The target is a polyketide cyclase from Kribbella.

Target sequence: MTAHQTFTVRHVLEVPPAQVFWAFADPAAKAAWSLGPADWKPHYELDLRVGGHEIFSGGPPGGEVHTIEARYLDVVADERIIYAYDVRVDDTRAVAALATIQFTPTPPGTTITWTEQAAFLHDGDHSLFQRHLRNVVRSLARYLAPA

Starting nanobody, numbered sequentially rather than by an antibody scheme: QVQLQESGGGLVQAGGSLRLSCAASGNISSIEYMGWYRQAPGKERELVASIFSDGDTNYADSVKGRFTISRDNAKNTVYLQMNSLKPEDTAVYYCAALDESDLGGPAAFIRTLDYWGQGTQVTVSS

Here is the predicted structure of the unmutated complex.
């Protein structure tokens, strides 16, 4: 049976919305905070525009290959990103989802509101998905923090 | 390198209680996630309860209010207190764990868990 969940992570970042948006739009920046372990040897492509794609492929050495394919549906500079994506493990789809990311000015910084609406096609512990999103937002916050 | 050892299984009458323990040992820097899964004969293995290193917990709907997971980080041990047991709780219960180093990457949330115990039988008689 397919399971569905919606969850939201909200976090205050110490930089203005334009700099937060840049961290999503610049391929080198996005890779730096989002791709995880280098020994997964990821293939990564990013084209942040309406109709553009984001592609990740990688996985633990000697293990299964994870593939994420996303299509950007709505991009409003410095304000909002919406994309649909799926996650496959060795060609078996495990998740299909919609992500909505909003950047709200809270001077001198930004409140990021990141909502995931996911269909889970696997029977694992779905709390790992919510935990992962929190970890991704924390990684973004560390990347953007003053040195 | 990580070994998981379950204990505390057994036979109990419906309405009774059991407490399971799972101790982790070996060469592991830290354990981010520990969980209990169960498998009844002819069924798929399913999540029962899980706990993260910071104390966040999750429960299957079928056990909410009856089971409590807890964790001793200093001992790398997780406990499952099972109250108000029902015959449908009969299964082999497995402990599982995930190392902190494995939580990177955009696909980390779809994980085969790294470490599994041998399992302990829980049988609930009516």

All structures and binding outcomes here were computed, and none was measured by experiment.

The first variant carried D56Y in the nanobody's CDR2, and predicted binding was essentially unchanged from the starting design, which remained the reference. D56 had formed a salt bridge with the target's R131, whereas tyrosine only grazed target residues S127, Q130 and R131. The nanobody's E32 and D54 also paired with that arginine, which may explain why one acid could be spared.

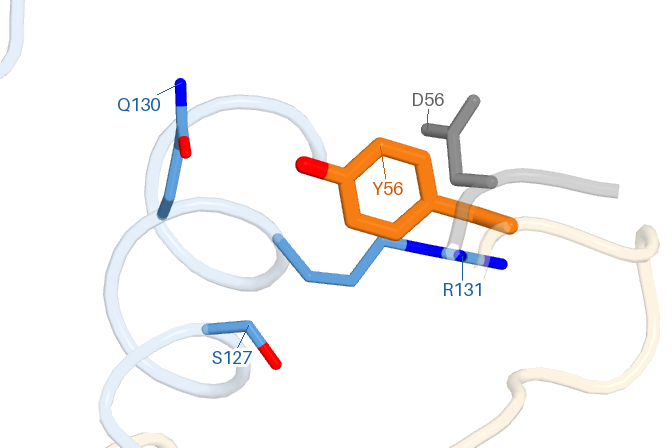
D56Y beside target S127, Q130 and R131, with the old side chain in gray, the new one in orange and target residues in blue. Each close-up shows one of several predicted models, with close polar atoms joined by dashes; only those that persist from model to model count as bonds in the text.

With P106G, A107L and I110T together in CDR3, computed binding again stayed about level, and the reference was kept. The pose shifted, however. Proline had rested against target L35, F56 and I68 and made a backbone hydrogen bond to H132; glycine instead bonded to the backbone of target S34. Leucine gave up alanine's backbone bond to target H66 and lay against E54, I68 and Y83. Threonine kept little of isoleucine's packing on target V89, A94, V95 and H122. Gains and losses apparently balanced.

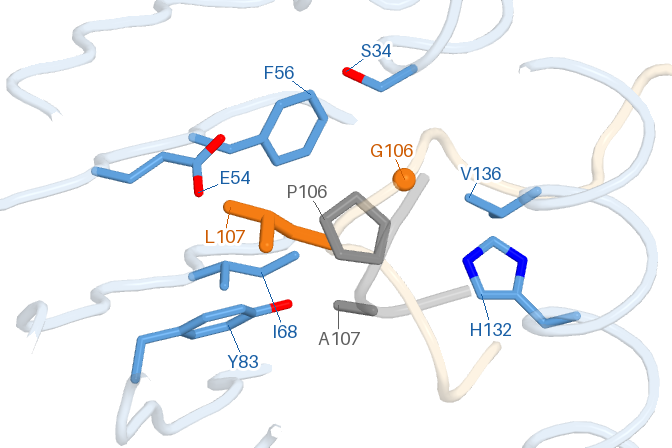
A107L and P106G near target S34, E54, F56, I68 and Y83, with the old binder laid onto the new pose.

The next variant combined P106G and I110T with the CDR1 mutation E32D, and predicted binding was stronger. The shorter acid preserved the salt bridge to target R131, and G106 again bonded to the backbone of target S34. This time T110 hydrogen-bonded to target H66 while packing against V87 and A94, although the nanobody's T112 lost its bond to target E64. Threonine offers both a hydroxyl and a methyl group, which plausibly suited a histidine beside nonpolar residues, but no single mutation could be credited. All three entered the reference.

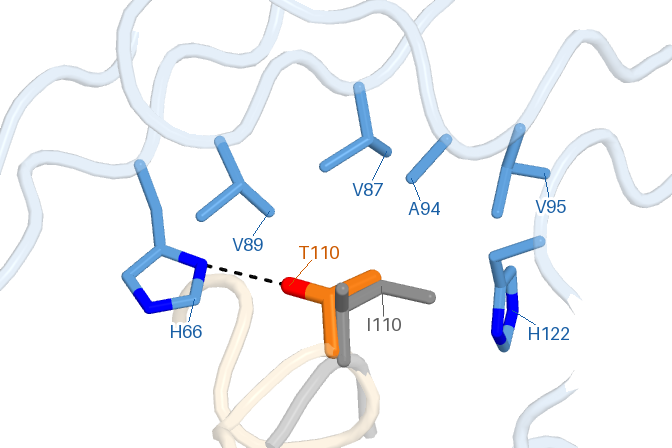
I110T among target H66, V87, V89, A94, V95 and H122.

N58F in CDR2, with G104N and T112I in CDR3, made the modelled interaction much weaker. In the reference, N58 hydrogen-bonded to target D125 and leaned on S127, while G104 and T112 touched the target only lightly. Phenylalanine cannot donate that hydrogen bond, making N58F a reasonable suspect. The variant could not be placed reliably on the target, so its new contacts were unknown, and it was discarded.

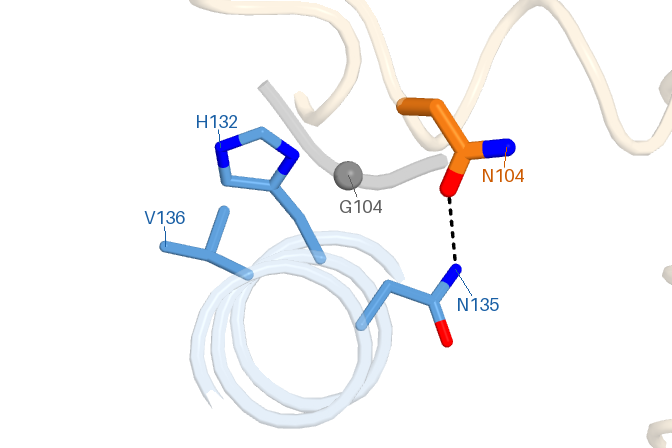
G104N near target H132, N135 and V136.

The single CDR3 mutation A107D was predicted to diminish binding and was not kept. Alanine had sat against target H66 and I68, with its backbone bonded to H66. No trustworthy pose emerged for aspartate. Since leucine had been tolerated here in an earlier combination, charge seemed a likelier problem than size: a carboxylate is costly to bury, and the target's acidic E64 lay nearby.

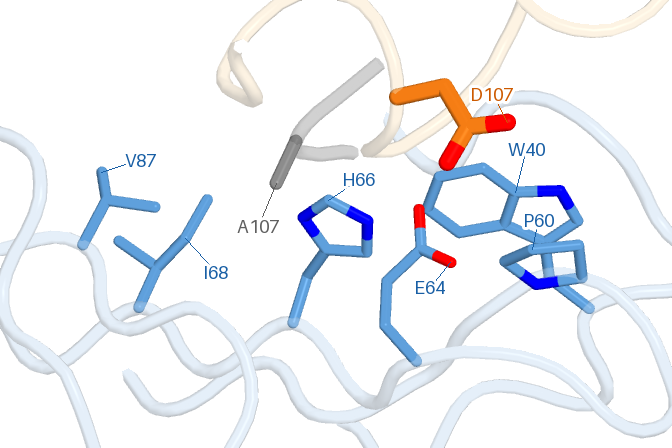
A107D near target W40, E64, H66 and I68, with the variant laid onto the earlier design's pose.

When Y33L, D56A and G104E were introduced, one in each CDR, computed binding went down sharply. Y33 had packed against target D125 and L128 and hydrogen-bonded to D125, and D56 in this reference paired with target R134. Leucine and alanine could supply neither polar interaction, while glutamate added charge where glycine had skimmed target H132 and N135. The pose was too uncertain to apportion blame, and the reference stood.

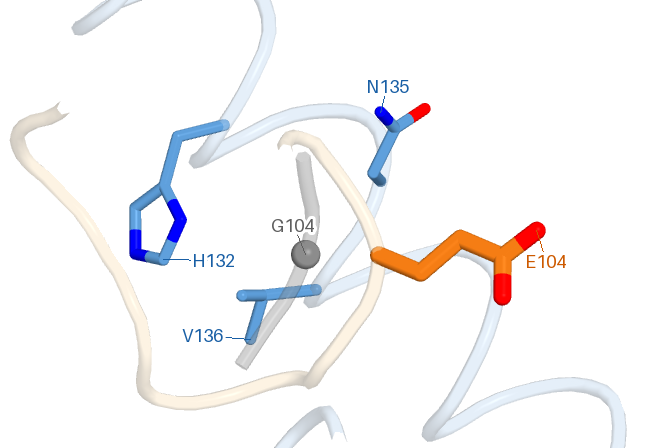
G104E near target H132, N135 and V136, with the variant laid onto the earlier design's pose.

A variant with D54A in CDR2 and F109W and T110E in CDR3 had far weaker predicted binding and was also set aside. Alanine removed the charge that had paired with target R131. Tryptophan needed more room than F109 had occupied against target L128, F129 and H132, and glutamate put a charge where T110 had met target H66, V87 and A94. Any of these could have hurt, and there was no dependable pose to distinguish them.

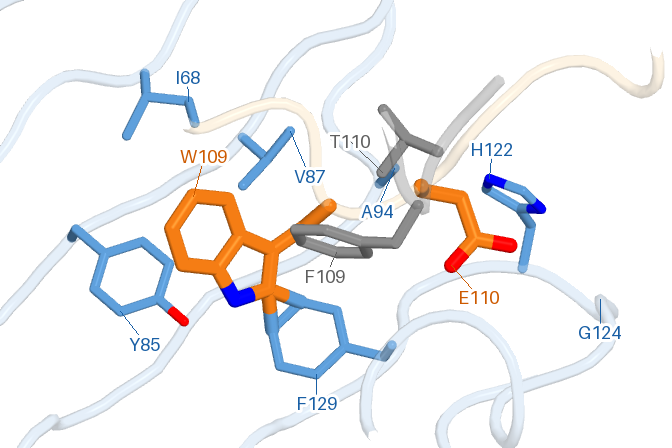
F109W and T110E with target Y85, V87, A94, H122 and F129.

Two CDR3 mutations, G104N and A107N, were predicted to boost binding, and both joined the reference. Where glycine had made only glancing contact, N104 formed a backbone hydrogen bond to target H132 and a hydrogen bond to N135. N107 lost alanine's bond to target H66 and merely brushed W40, H66 and L128.

Neighboring nanobody residues adjusted as well. A108 took over packing on target L128 from F109, R111 paired with target D123, and T112 regained its bond to target E64, while T110 lost its bond to target H66. Neutral amides may suit this partly polar surface, though their separate contributions were unresolved. G104N had appeared earlier in a much poorer variant, a reminder that a combination's result is no verdict on each member.

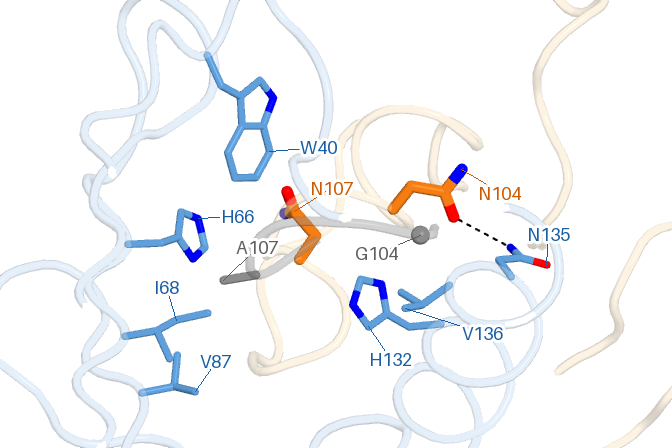
G104N and A107N with target W40, H66, H132 and N135.

Predicted binding was greatly reduced by Y33H in CDR1, N58W in CDR2 and N107S in CDR3, so the reference did not change. Y33 and N58 had both hydrogen-bonded to target D125, whereas N107 made only light contacts. Histidine has a shorter reach than tyrosine, and tryptophan is much bulkier than asparagine. Disruption around D125 was therefore plausible, although no convincing pose was available to confirm it.

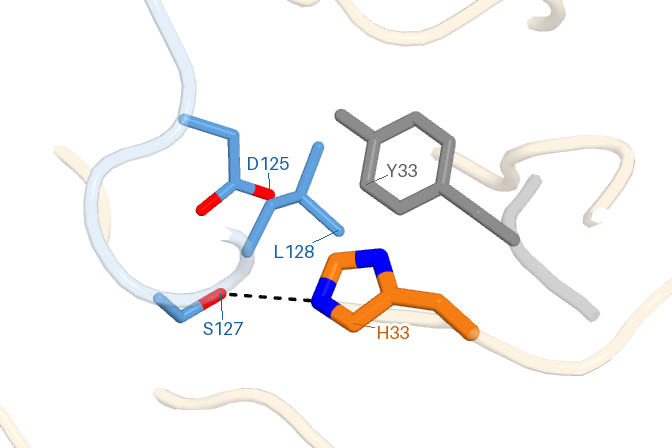
Y33H beside target D125, S127 and L128.

F52T and S53D in CDR2, together with A108S in CDR3, left the modelled interaction far weaker and were not adopted. The ring of F52 had covered S127, L128 and R131 on a target helix, and A108 had rested on that helix's L128 and H132. S53 had scarcely reached target R131. Smaller or more polar replacements probably served the packing sites poorly, but the variant's placement remained uncertain.

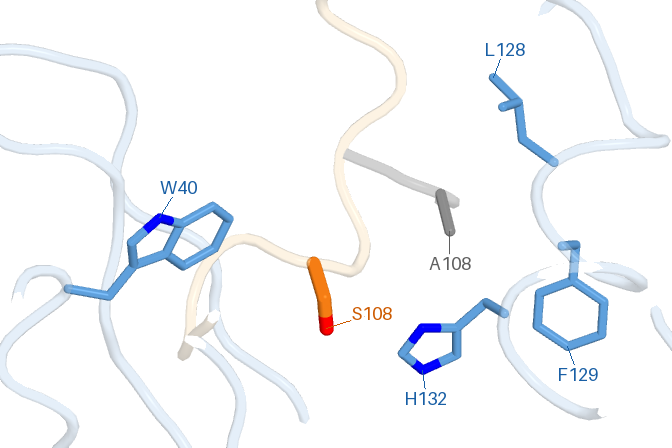
A108S near target W40, L128, F129 and H132, with the variant laid onto the earlier design's pose.

With A108F alone, predicted binding was improved, and this variant became the reference. Phenylalanine kept alanine's contacts with target L128 and H132 and extended to F129. The nanobody's F109 left target F129 and H132 and gained packing on H66 and V89, N107 settled against target H66, and R111 lost its salt bridge to target D123. Here the gain belonged to one mutation. The likely reason was that the new ring covered the helix more fully and let its aromatic neighbor engage the target's strands.

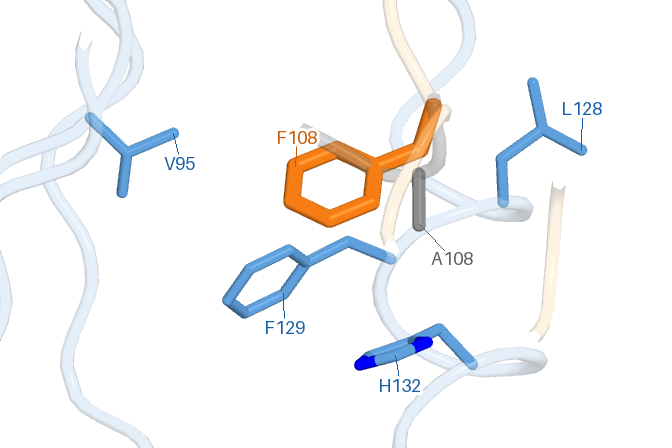
A108F against target V95, L128, F129 and H132.

The CDR2 pair F52E and D54Y sent computed binding steeply down and was dropped. In effect, the ring and the acid traded places: F52 had packed on target S127, L128 and R131, and D54 had formed a salt bridge with R131. No reliable pose was found. The result suggested that the location of each group mattered, since keeping the same net charge near the arginine was not enough.

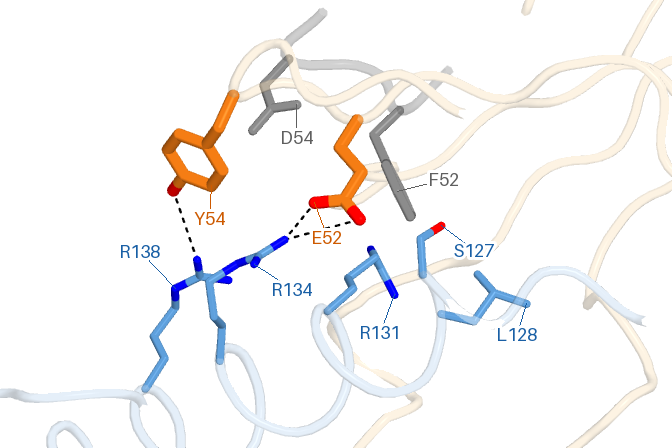
F52E and D54Y with target S127, L128, R131, R134 and R138.

For L103I and F108P in CDR3, predicted binding was much weaker, and the reference was retained. Isoleucine reproduced leucine's packing on target L128, R131 and H132, along with its backbone bond to H132. Proline still touched target L128 and H132 but did not reach F129. The nanobody's N104 lost its backbone bond to target H132, and F109 left target H66, although N107 gained a backbone bond there. Losing the ring and constraining the loop with proline seemed the likelier cause, but these modest contact changes did not fully explain so large a drop.

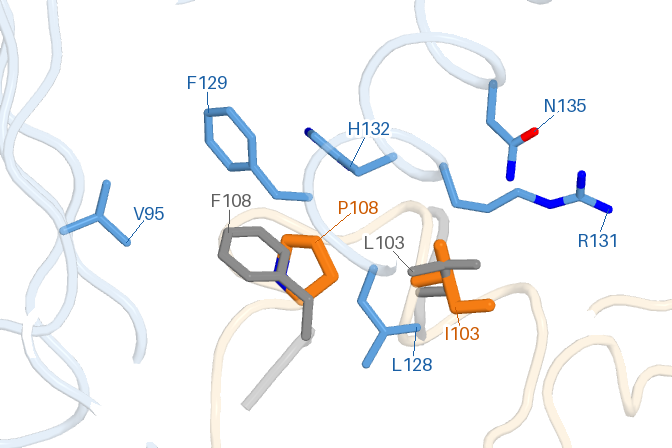
L103I and F108P with target L128, F129, R131 and H132.

Combining F52N in CDR2 with G105A and T110I in CDR3 was predicted to diminish binding severely, and none of them was carried forward. Asparagine removed the ring that lay on the target helix. G105 had lightly touched target G36, P37, W40, F56 and H132, where a methyl group might have crowded the loop. T110 by now only skirted target D123, G124 and D125, so isoleucine would not necessarily recover its original packing. Without a credible pose, these explanations stayed tentative.

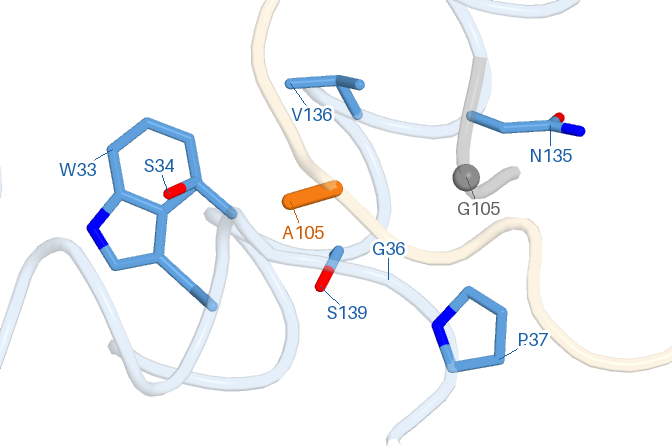
G105A near target S34, G36, P37 and N135, with the variant laid onto the earlier design's pose.

The modelled interaction got much weaker with D32E in CDR1 and L98F and L113D in CDR3, and the reference held. D32 had paired with target R131, as glutamate had in the starting design, so that reversal seemed the mildest change. L98 had packed on target L128, and L113 had just reached it. Extra bulk and a new charge beside this leucine were more probable causes, though the variant's pose was unresolved.

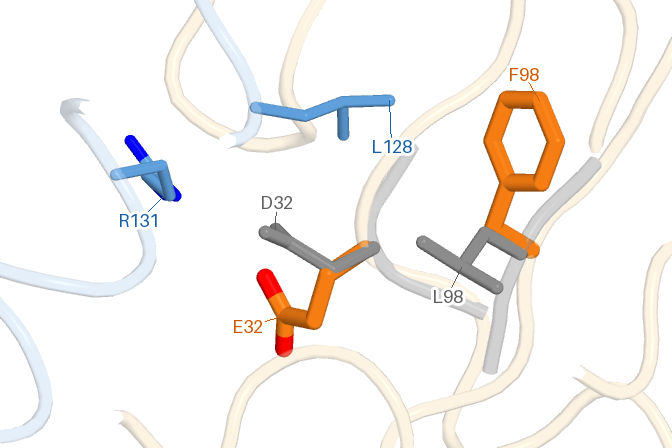
L98F and D32E with target L128 and R131, the variant laid onto the earlier design's pose.

F52G in CDR2 and D102E in CDR3 greatly reduced predicted binding and were rejected. Glycine kept only a faint contact with target R131 in place of phenylalanine's broad packing. Glutamate lay against target P37 and lacked aspartate's hydrogen bond to W40. The pose shifted, and the nanobody's L103 lost its packing on target L128 and R131 and its backbone bond to H132. New contacts, including a salt bridge from nanobody E100 to target R138, apparently could not compensate.

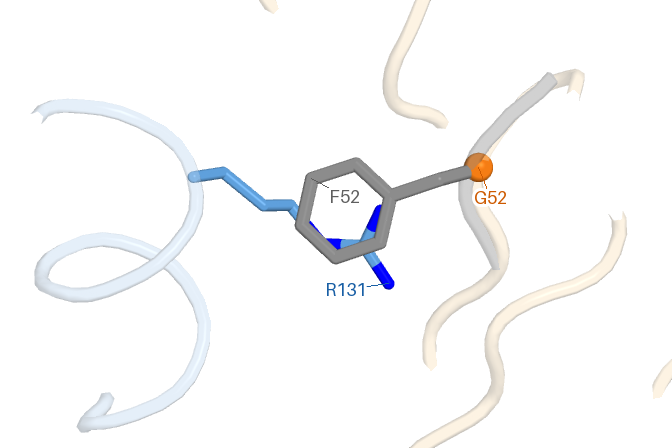
F52G beside target R131, with the old binder laid onto the new pose.

The best design overall was the reference established by A108F, carrying E32D, G104N, P106G, A107N, A108F and I110T. Its predicted binding was far stronger than that of the starting nanobody, and its interface was modelled with confidence.

Final sequence: QVQLQESGGGLVQAGGSLRLSCAASGNISSIDYMGWYRQAPGKERELVASIFSDGDTNYADSVKGRFTISRDNAKNTVYLQMNSLKPEDTAVYYCAALDESDLNGGNFFTRTLDYWGQGTQVTVSS

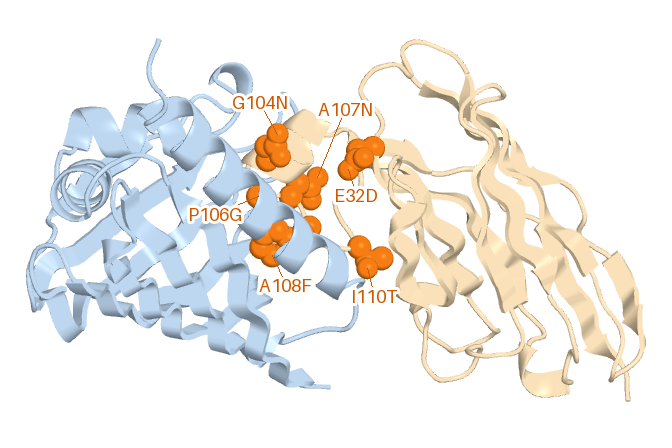
The whole final complex, with the target in pale blue, the nanobody in pale orange and side chains that differ from the start as orange spheres.

The predictions favored a binder that covered the target helix from S127 to N135 with nonpolar side chains, using F52, L98, L103 and F108 around target L128. Phenylalanine at 108 had the clearest individual support, and it accompanied a move of F109 onto the target patch of H66, V87, V89, A94, V95 and H122. Around this core, the favored design offered hydrogen bonds from Y33, S50 and N58 to target D125, and acids at 32 and 54 to target R131. D56 paired with target R134, although tyrosine had been tolerated there in the starting design. In CDR3, D102 bonded to target W40 and N104 to target H132 and N135, with a neutral residue at 107 and R111 opposite target E64.

The predictions argued against aspartate at 107 and against combinations that removed the ring at 52 or 108, replaced Y33 or N58, took the acid from 54, or added bulk or charge at 98 and 113. Apart from A107D, those warnings came from mutations made together, so they marked positions to treat cautiously without establishing the cost of any one change.